Interviewer: The target is a DUF3052 domain-containing protein from Cytophagales.

Its sequence is: MSTPLFKKLGLKDGQKVILLNFPENYFDLLVEVPEVEECEDGELADFVHWFGTELIDLRKDISTFCNRIHQNGMIWVSWPKKSSKIATDLNYNSVKGVVSKYGLVDVKVSAIDETWTATKYVIPLKDRK

The starting minibinder is: QRPLMKTEAEHRIFRNRKLGGFTKEFLLKYGGDVEIDRVEAEELKPGVYDVNIIYLNEAQKEIIERVSKEHKADRKAKGEELEIKLFPAKDVNQ

Predicted structure:
Amino acid sequence: MSTPLFKKLGLKDGQKVILLNFPENYFDLLVEVPEVEECEDGELADFVHWFGTELIDLRKDISTFCNRIHQNGMIWVSWPKKSSKIATDLNYNSVKGVVSKYGLVDVKVSAIDETWTATKYVIPLKDRK
Amino acid sequence: QRPLMKTEAEHRIFRNRKLGGFTKEFLLKYGGDVEIDRVEAEELKPGVYDVNIIYLNEAQKEIIERVSKEHKADRKAKGEELEIKLFPAKDVNQ
């Protein structure tokens, strides 16, 4: 028996979320959909989930969303699995090389579905204000 | 802090897909073994959605209708108005 995706991701009722380039079936994959709300401009998010296939896009986008989380918030970065046959220069190491420059640390890897995998990033406990 | 640069169309995509997810979840939780192909939601104006439920098993139309009515009432209590239509998958898939 497998843990439902919403639990693996840490989605919970009442969170403010930012989803970037998310797949059409994202909410279907959760099975249970927590009562989340889209994070507004000027607010900090509890949860960010970025999807992409190109490292250049991650470099561009991370500068925008890296500062959009609460101190105890999380950022999931998703890229295609090798088995998906989607062309990508993203992998665990290339993603980490970009994201760690912004003071974030990887804490978890999870499959999203047959196409997407993901790594969870957080502000290290020692750096939280 | 840099502002998030999302267009209104992107915000509507988020809301549509989230409502679609809530609808499918409700049907699967309260409809027993109902067979749902997909749910397509489209926001017409703030808080008002057209919702198309595409179902696979035509014998299940009445139970899907009943559970959909319950879902509509549940969402109305939360400030959302749903205009729900049901379609057998054979009528909309090619």

All structures and binding changes here are computed predictions, unconfirmed by measurement. What does K18W do in the binder's first helix?

Designer: It is predicted to impair binding severely. Binder K18 lies against target F27 and hydrogen-bonds to the backbone of target V36. Tryptophan touches target F27, V33, E35 and V36 but loses that bond, and binder F22 comes away from target V33. The added bulk seems a poor substitute for lysine's polar tip.

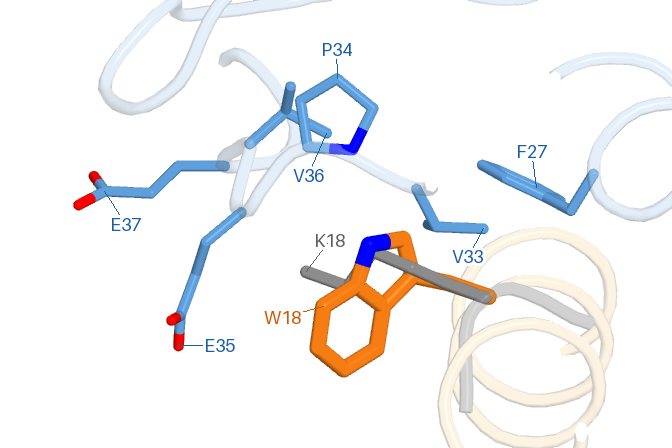
K18W near target F27, V33, E35 and V36, with the old side chain gray, the new one orange and target residues blue. The close-ups each come from a single predicted structure, whose polar contacts are dashed; the text counts only contacts that most of the models share.

Interviewer: What about R2H+G21Y, in the opening loop and first helix?

Designer: It ranks below the starting design, which remains our template. Histidine gives up a faint contact with target T64. Tyrosine settles against target F27, D28 and V33 and bonds to the V31 backbone, but binder F22 loses target E35, and binder E25 loses its bond to target V33. The ring may displace its neighbors, though neither edit is isolated.

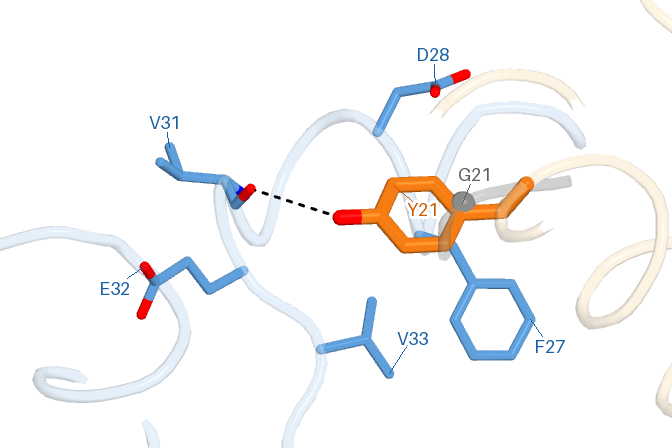
G21Y beside target F27, D28, V31 and V33.

Interviewer: And Q1R, at the binder's N-terminus?

Designer: It ranks about level with the template and is not kept. Glutamine has no lasting contact, and arginine only grazes target K60, so this tip of the loop appears to contribute little.

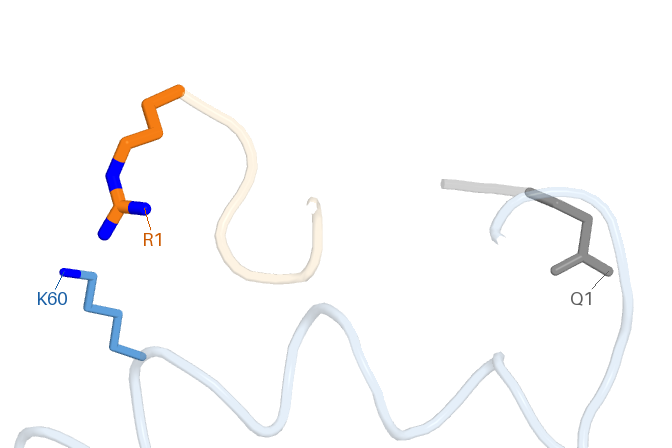
Q1R near target K60, with the old binder overlaid on the new pose.

Interviewer: How does F14R+G21R fare, with both edits in the first helix?

Designer: It scores far below the template. Binder F14 normally sits among target V17, L19, F22, F27 and E38, while binder G21 skims target F27, D28 and V33. The variant has no reliable pose. Forcing charge into these largely nonpolar surroundings is probably costly, but either edit could be responsible.

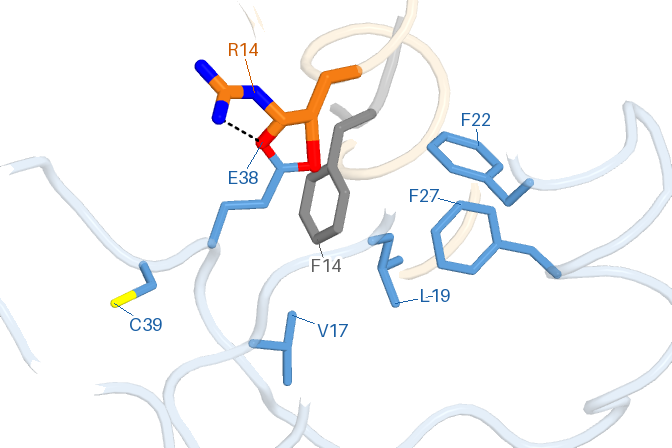
F14R among target V17, L19, F22, F27 and E38.

Interviewer: What happens with R2K+K24E?

Designer: The pair is expected to reduce affinity sharply. In the template, loop residue R2 brushes target T64, and helix residue K24 brushes target D28. The new contacts are uncertain because the variant cannot be placed with confidence. Repulsion between the glutamate and target D28 is plausible, without clearing R2K of a role.

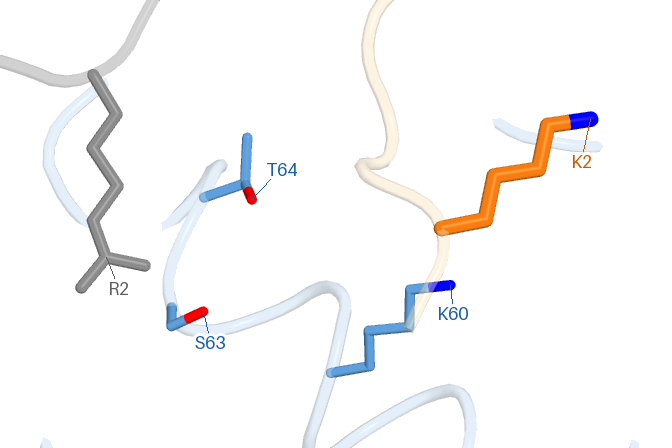
R2K near target K60, S63 and T64, with the variant overlaid on the earlier pose.

Interviewer: And Q1T+E25L?

Designer: It underperforms in silico. Binder position 1 stays free of steady contact. In the first helix, binder E25 rests against the like-charged target E32 and hydrogen-bonds to the backbone of target V33. Leucine instead meets target F27 and V33 in a different pose. It may draw the helix into a less favorable position, although the two edits are not separated.

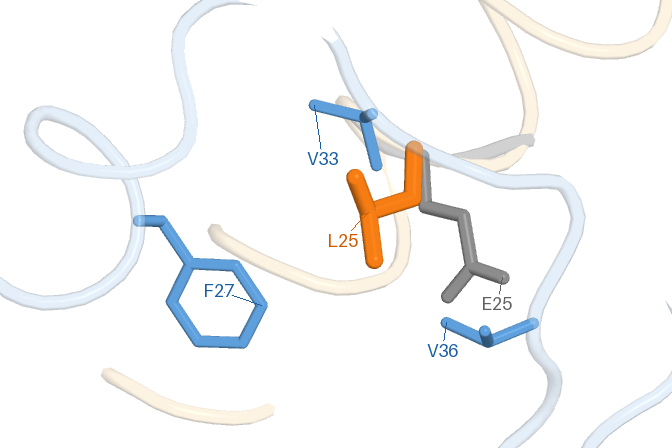
E25L with target F27, V33 and V36, the old binder overlaid on the new pose.

Interviewer: What does K18V do?

Designer: It ranks far lower than the template, with no trustworthy pose. Valine's side chain cannot make lysine's bond to the target V36 backbone and may fall short of target F27. Together with K18W, this suggests a need for a long, slender side chain ending in a hydrogen-bond donor.

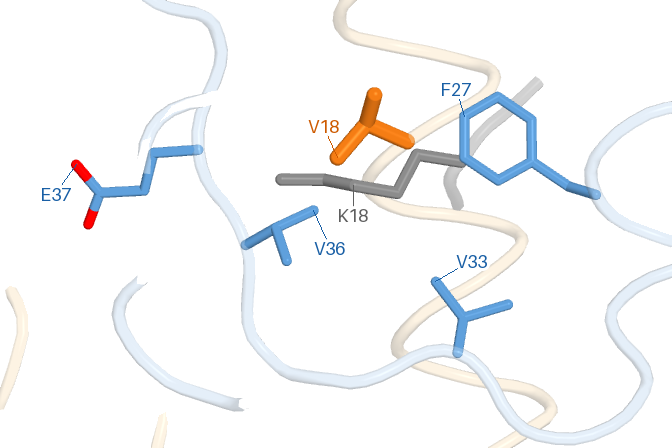
K18V beside target F27, V33, V36 and E37.

Interviewer: How about F14V?

Designer: A large loss of affinity is predicted, and the binder's placement is uncertain. Valine is hydrophobic, but probably too small to cover target V17, L19, F22 and F27 as the phenylalanine ring does.

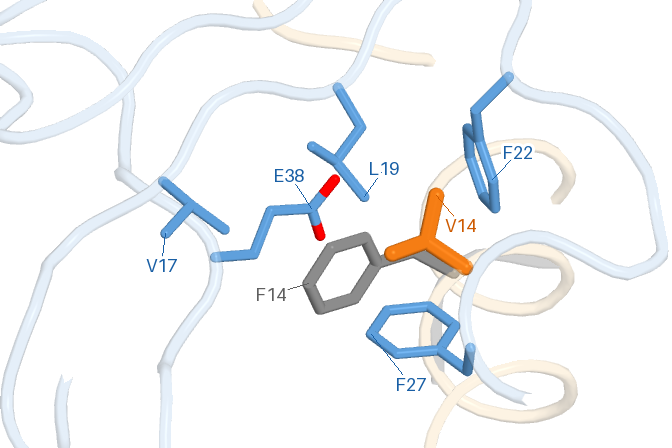
F14V overlaid on the earlier pose, among target V17, L19, F22, F27 and E38.

Interviewer: And F14K at the same position?

Designer: It scores far below the template, again without a dependable pose. Lysine could in principle pair with target E38, but the rest of phenylalanine's surroundings are hydrophobic and presumably accommodate a charge poorly.

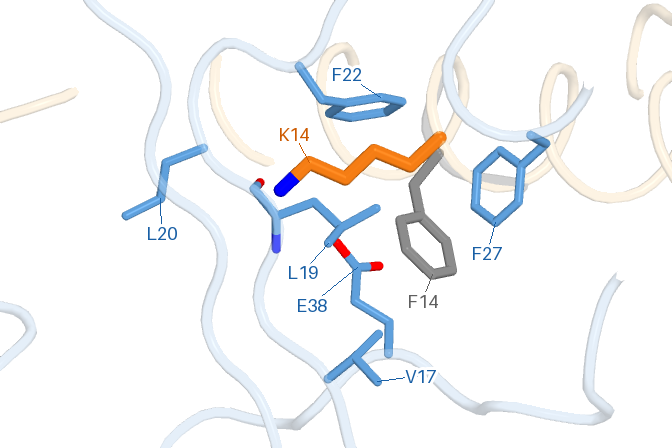
F14K overlaid on the earlier pose, with target V17, L19, F22, F27 and E38.

Interviewer: What about K6H, in the opening loop?

Designer: Predicted binding is essentially unchanged, so the template keeps K6. Both side chains hydrogen-bond to the backbone of target L19. Histidine trades lysine's salt bridge with target E38 for contact with target L20, apparently an even exchange.

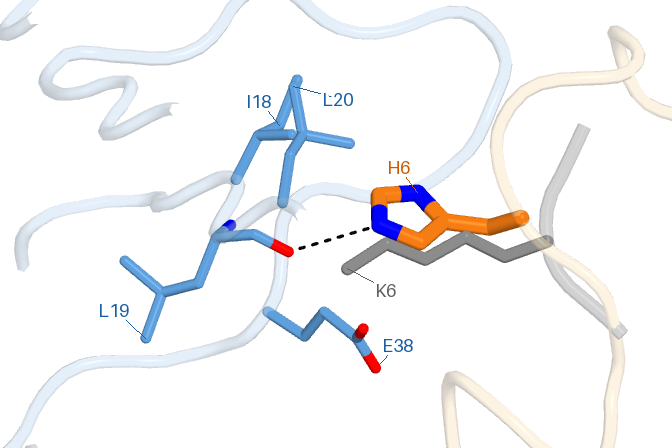
K6H beside target I18, L19, L20 and E38.

Interviewer: How does E25I do?

Designer: It is predicted to impair binding greatly. Isoleucine removes the like charge beside target E32, but also the side chain that bonds to target V33, and no convincing pose emerges. Considering the leucine variant too, bulky hydrophobic residues may fit badly here, and isoleucine's branching near the backbone is less suited to a helix.

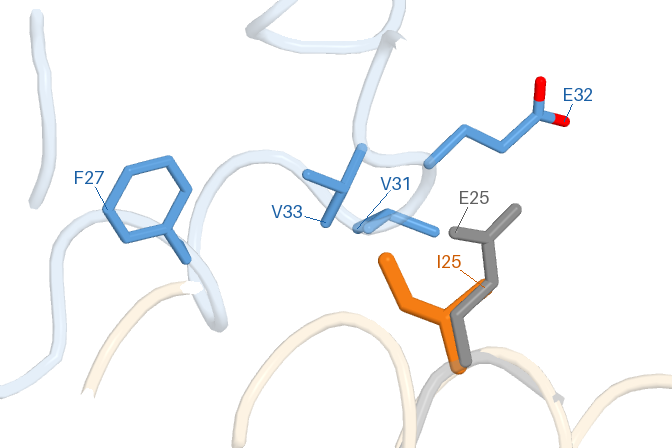
E25I overlaid on the earlier pose, near target F27, V31, E32 and V33.

Interviewer: And F22R, in the binder's first helix?

Designer: It is predicted to improve binding and becomes the template. Phenylalanine simply leans on target V33 and E35. Arginine keeps the V33 contact, hydrogen-bonds to the backbone of target V33 and P34, and forms a salt bridge with target E35. Exposed backbone beside an acidic residue seems to suit a polar side chain better than an aromatic ring.

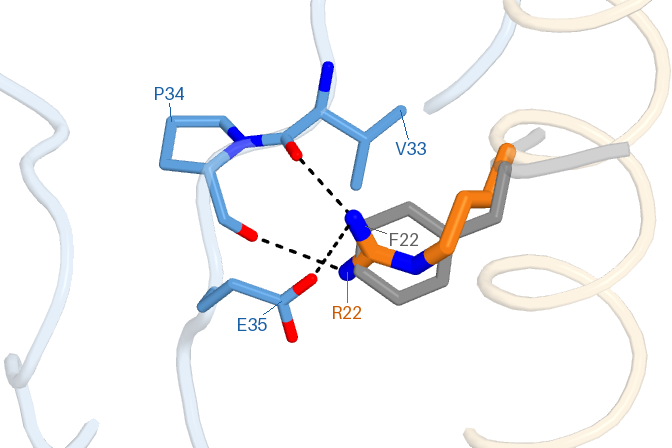
F22R beside target V33, P34 and E35.

Interviewer: What does F14M+R22K do on that template?

Designer: It ranks lower. Methionine retains most of phenylalanine's partners but misses target V17. Lysine keeps the bridge to target E35 and the bond to target V33, but not the bond to target P34. Binder R15 gains a salt bridge with target E38, evidently too little to compensate. Either edit could account for the decline.

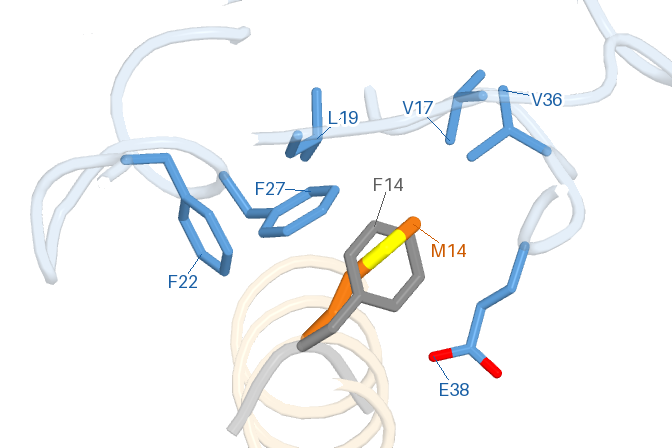
F14M among target V17, L19, F22, F27 and E38.

Interviewer: How about R17P, in the first helix?

Designer: It underperforms badly in silico and has no reliable pose. Binder R17 hydrogen-bonds to the backbone of target F22 and lies along target F22, E24 and F27. Proline has neither that reach nor a donor, and probably distorts the helix as well.

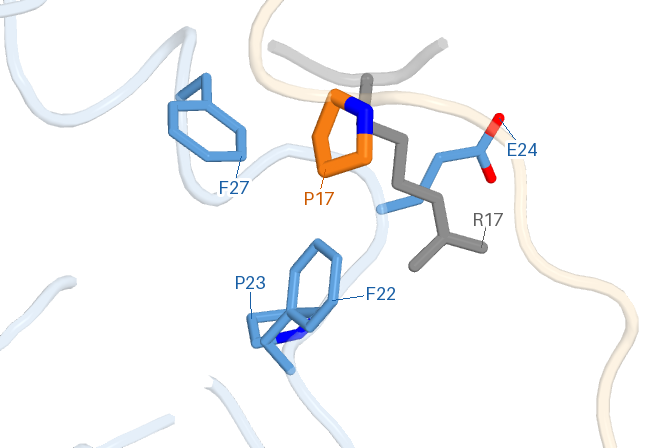
R17P overlaid on the earlier pose, near target F22, P23, E24 and F27.

Interviewer: What happens with R2N+K24R?

Designer: The pair scores above the template, and both edits carry forward. Binder R24 rests against target D28, which lysine only grazes. Binder R2 has no steady partner in the template, while asparagine brushes target T64. Nearby, binder P3 gains contact with target T64, and binder L4 with target R68. A better-seated loop, arginine's reach toward an acidic residue, or both could explain the gain.

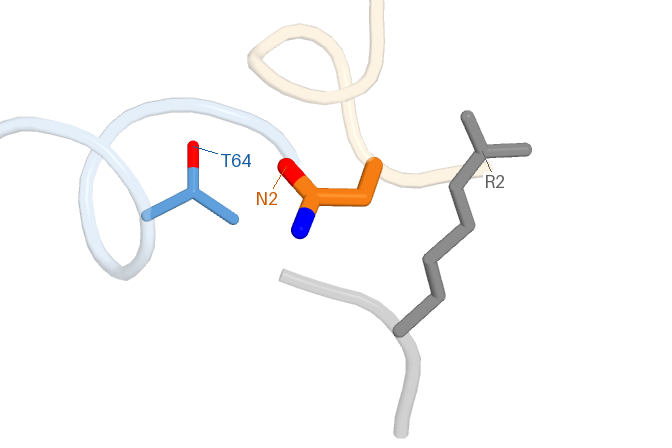
R2N near target T64, with the old binder overlaid on the new pose.

Interviewer: And E25A?

Designer: It is expected to enhance affinity and joins the template. Alanine gives up the bond to target V33 and only skims target V31 and E32. However, the negative charge beside E32 is gone, and salt bridges appear from binder K29 to target E32 and from binder R75, in the second helix, to target E35. Alanine probably relieves repulsion without the bulk of leucine or isoleucine.

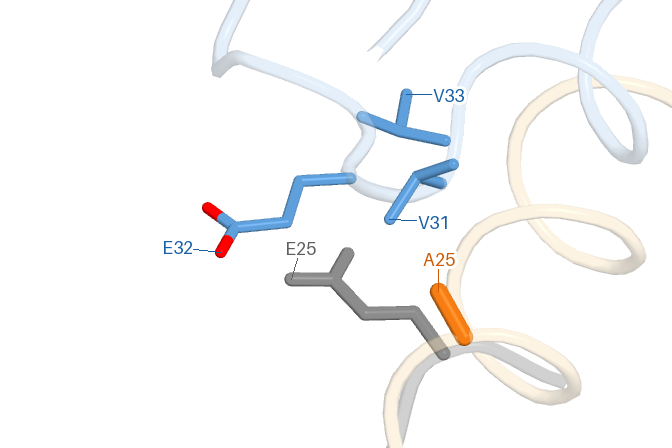
E25A beside target V31, E32 and V33.

Interviewer: How does P3H+F14N fare?

Designer: It ranks far below the template. In the loop, histidine replaces proline's contacts on target D61 and T64 with a hydrogen bond to D61. Asparagine bonds to target E38 and still touches target F22, but leaves V17, L19 and F27. Binder L4 also loses target I18 and R68, and binder R17 loses its backbone bond. Lost hydrophobic contact fits the other F14 variants, though P3H may contribute.

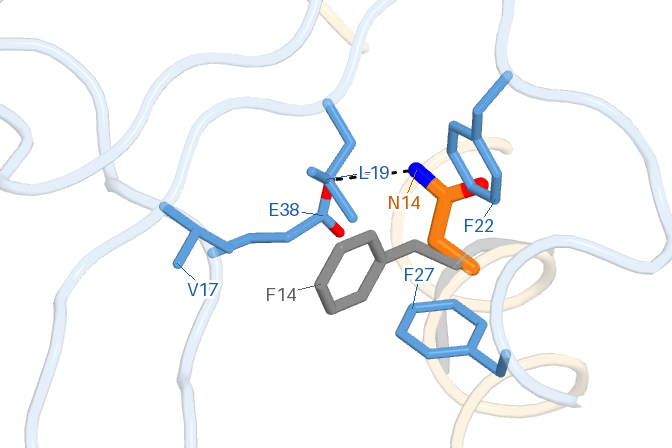
F14N among target V17, L19, F22, F27 and E38.

Interviewer: What about R22T?

Designer: It scores about the same, and the template keeps R22. Threonine only grazes target V33, giving up arginine's hydrogen bonds and salt bridge. Binder K18 loses its bond to target V36 and a bridge to target E37, though it now rests against V36, and binder L4 gains target F65. The contacts do not explain the tie. Perhaps removing phenylalanine matters more here than adding arginine.

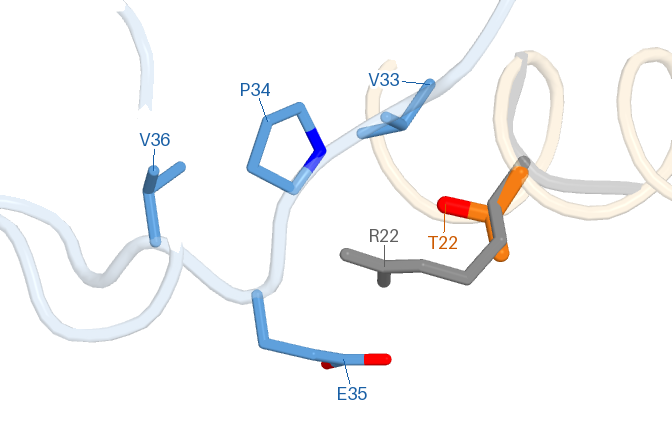
R22T beside target V33, P34, E35 and V36.

Interviewer: Which design ranks highest overall?

Designer: The one carrying R2N+F22R+K24R+E25A, which far outperforms the start in silico and has a confidently modelled interface.

Its sequence is: QNPLMKTEAEHRIFRNRKLGGRTRAFLLKYGGDVEIDRVEAEELKPGVYDVNIIYLNEAQKEIIERVSKEHKADRKAKGEELEIKLFPAKDVNQ

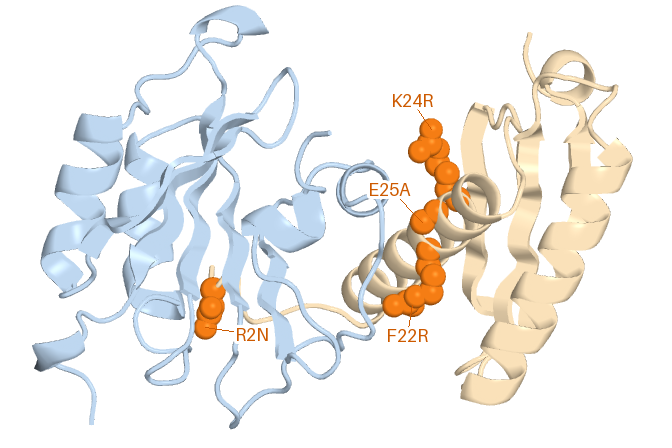
The final complex, with the target pale blue, the binder pale orange and side chains that differ from the start as orange spheres.

Interviewer: What does this target want from a binder?

Designer: The predictions favor a helix with a hydrophobic anchor and basic side chains around it. Binder F14 supplies the anchor, covering target V17, L19, F22 and F27. Binder R17 and K18 lie against target F27 while their tips bond to the target's backbone. Toward the acidic surface, binder R24 meets target D28, binder K29 pairs with target E32, and binder R22, R75 and K78 pair with target E35, although threonine serves about as well at position 22. Binder position 25 does best small and neutral. In the loop, binder P3 sits on target D61 and T64, binder L4 reaches target I18 and L20, and either lysine or histidine at position 6 supplies the bond to target L19.

The predictions argue against smaller or polar replacements for binder F14, tryptophan or valine at 18, proline at 17, and acidic or bulky hydrophobic residues at 25. Large side chains at 21 and a negative charge at 24 also look unfavorable, though that evidence comes only from paired edits.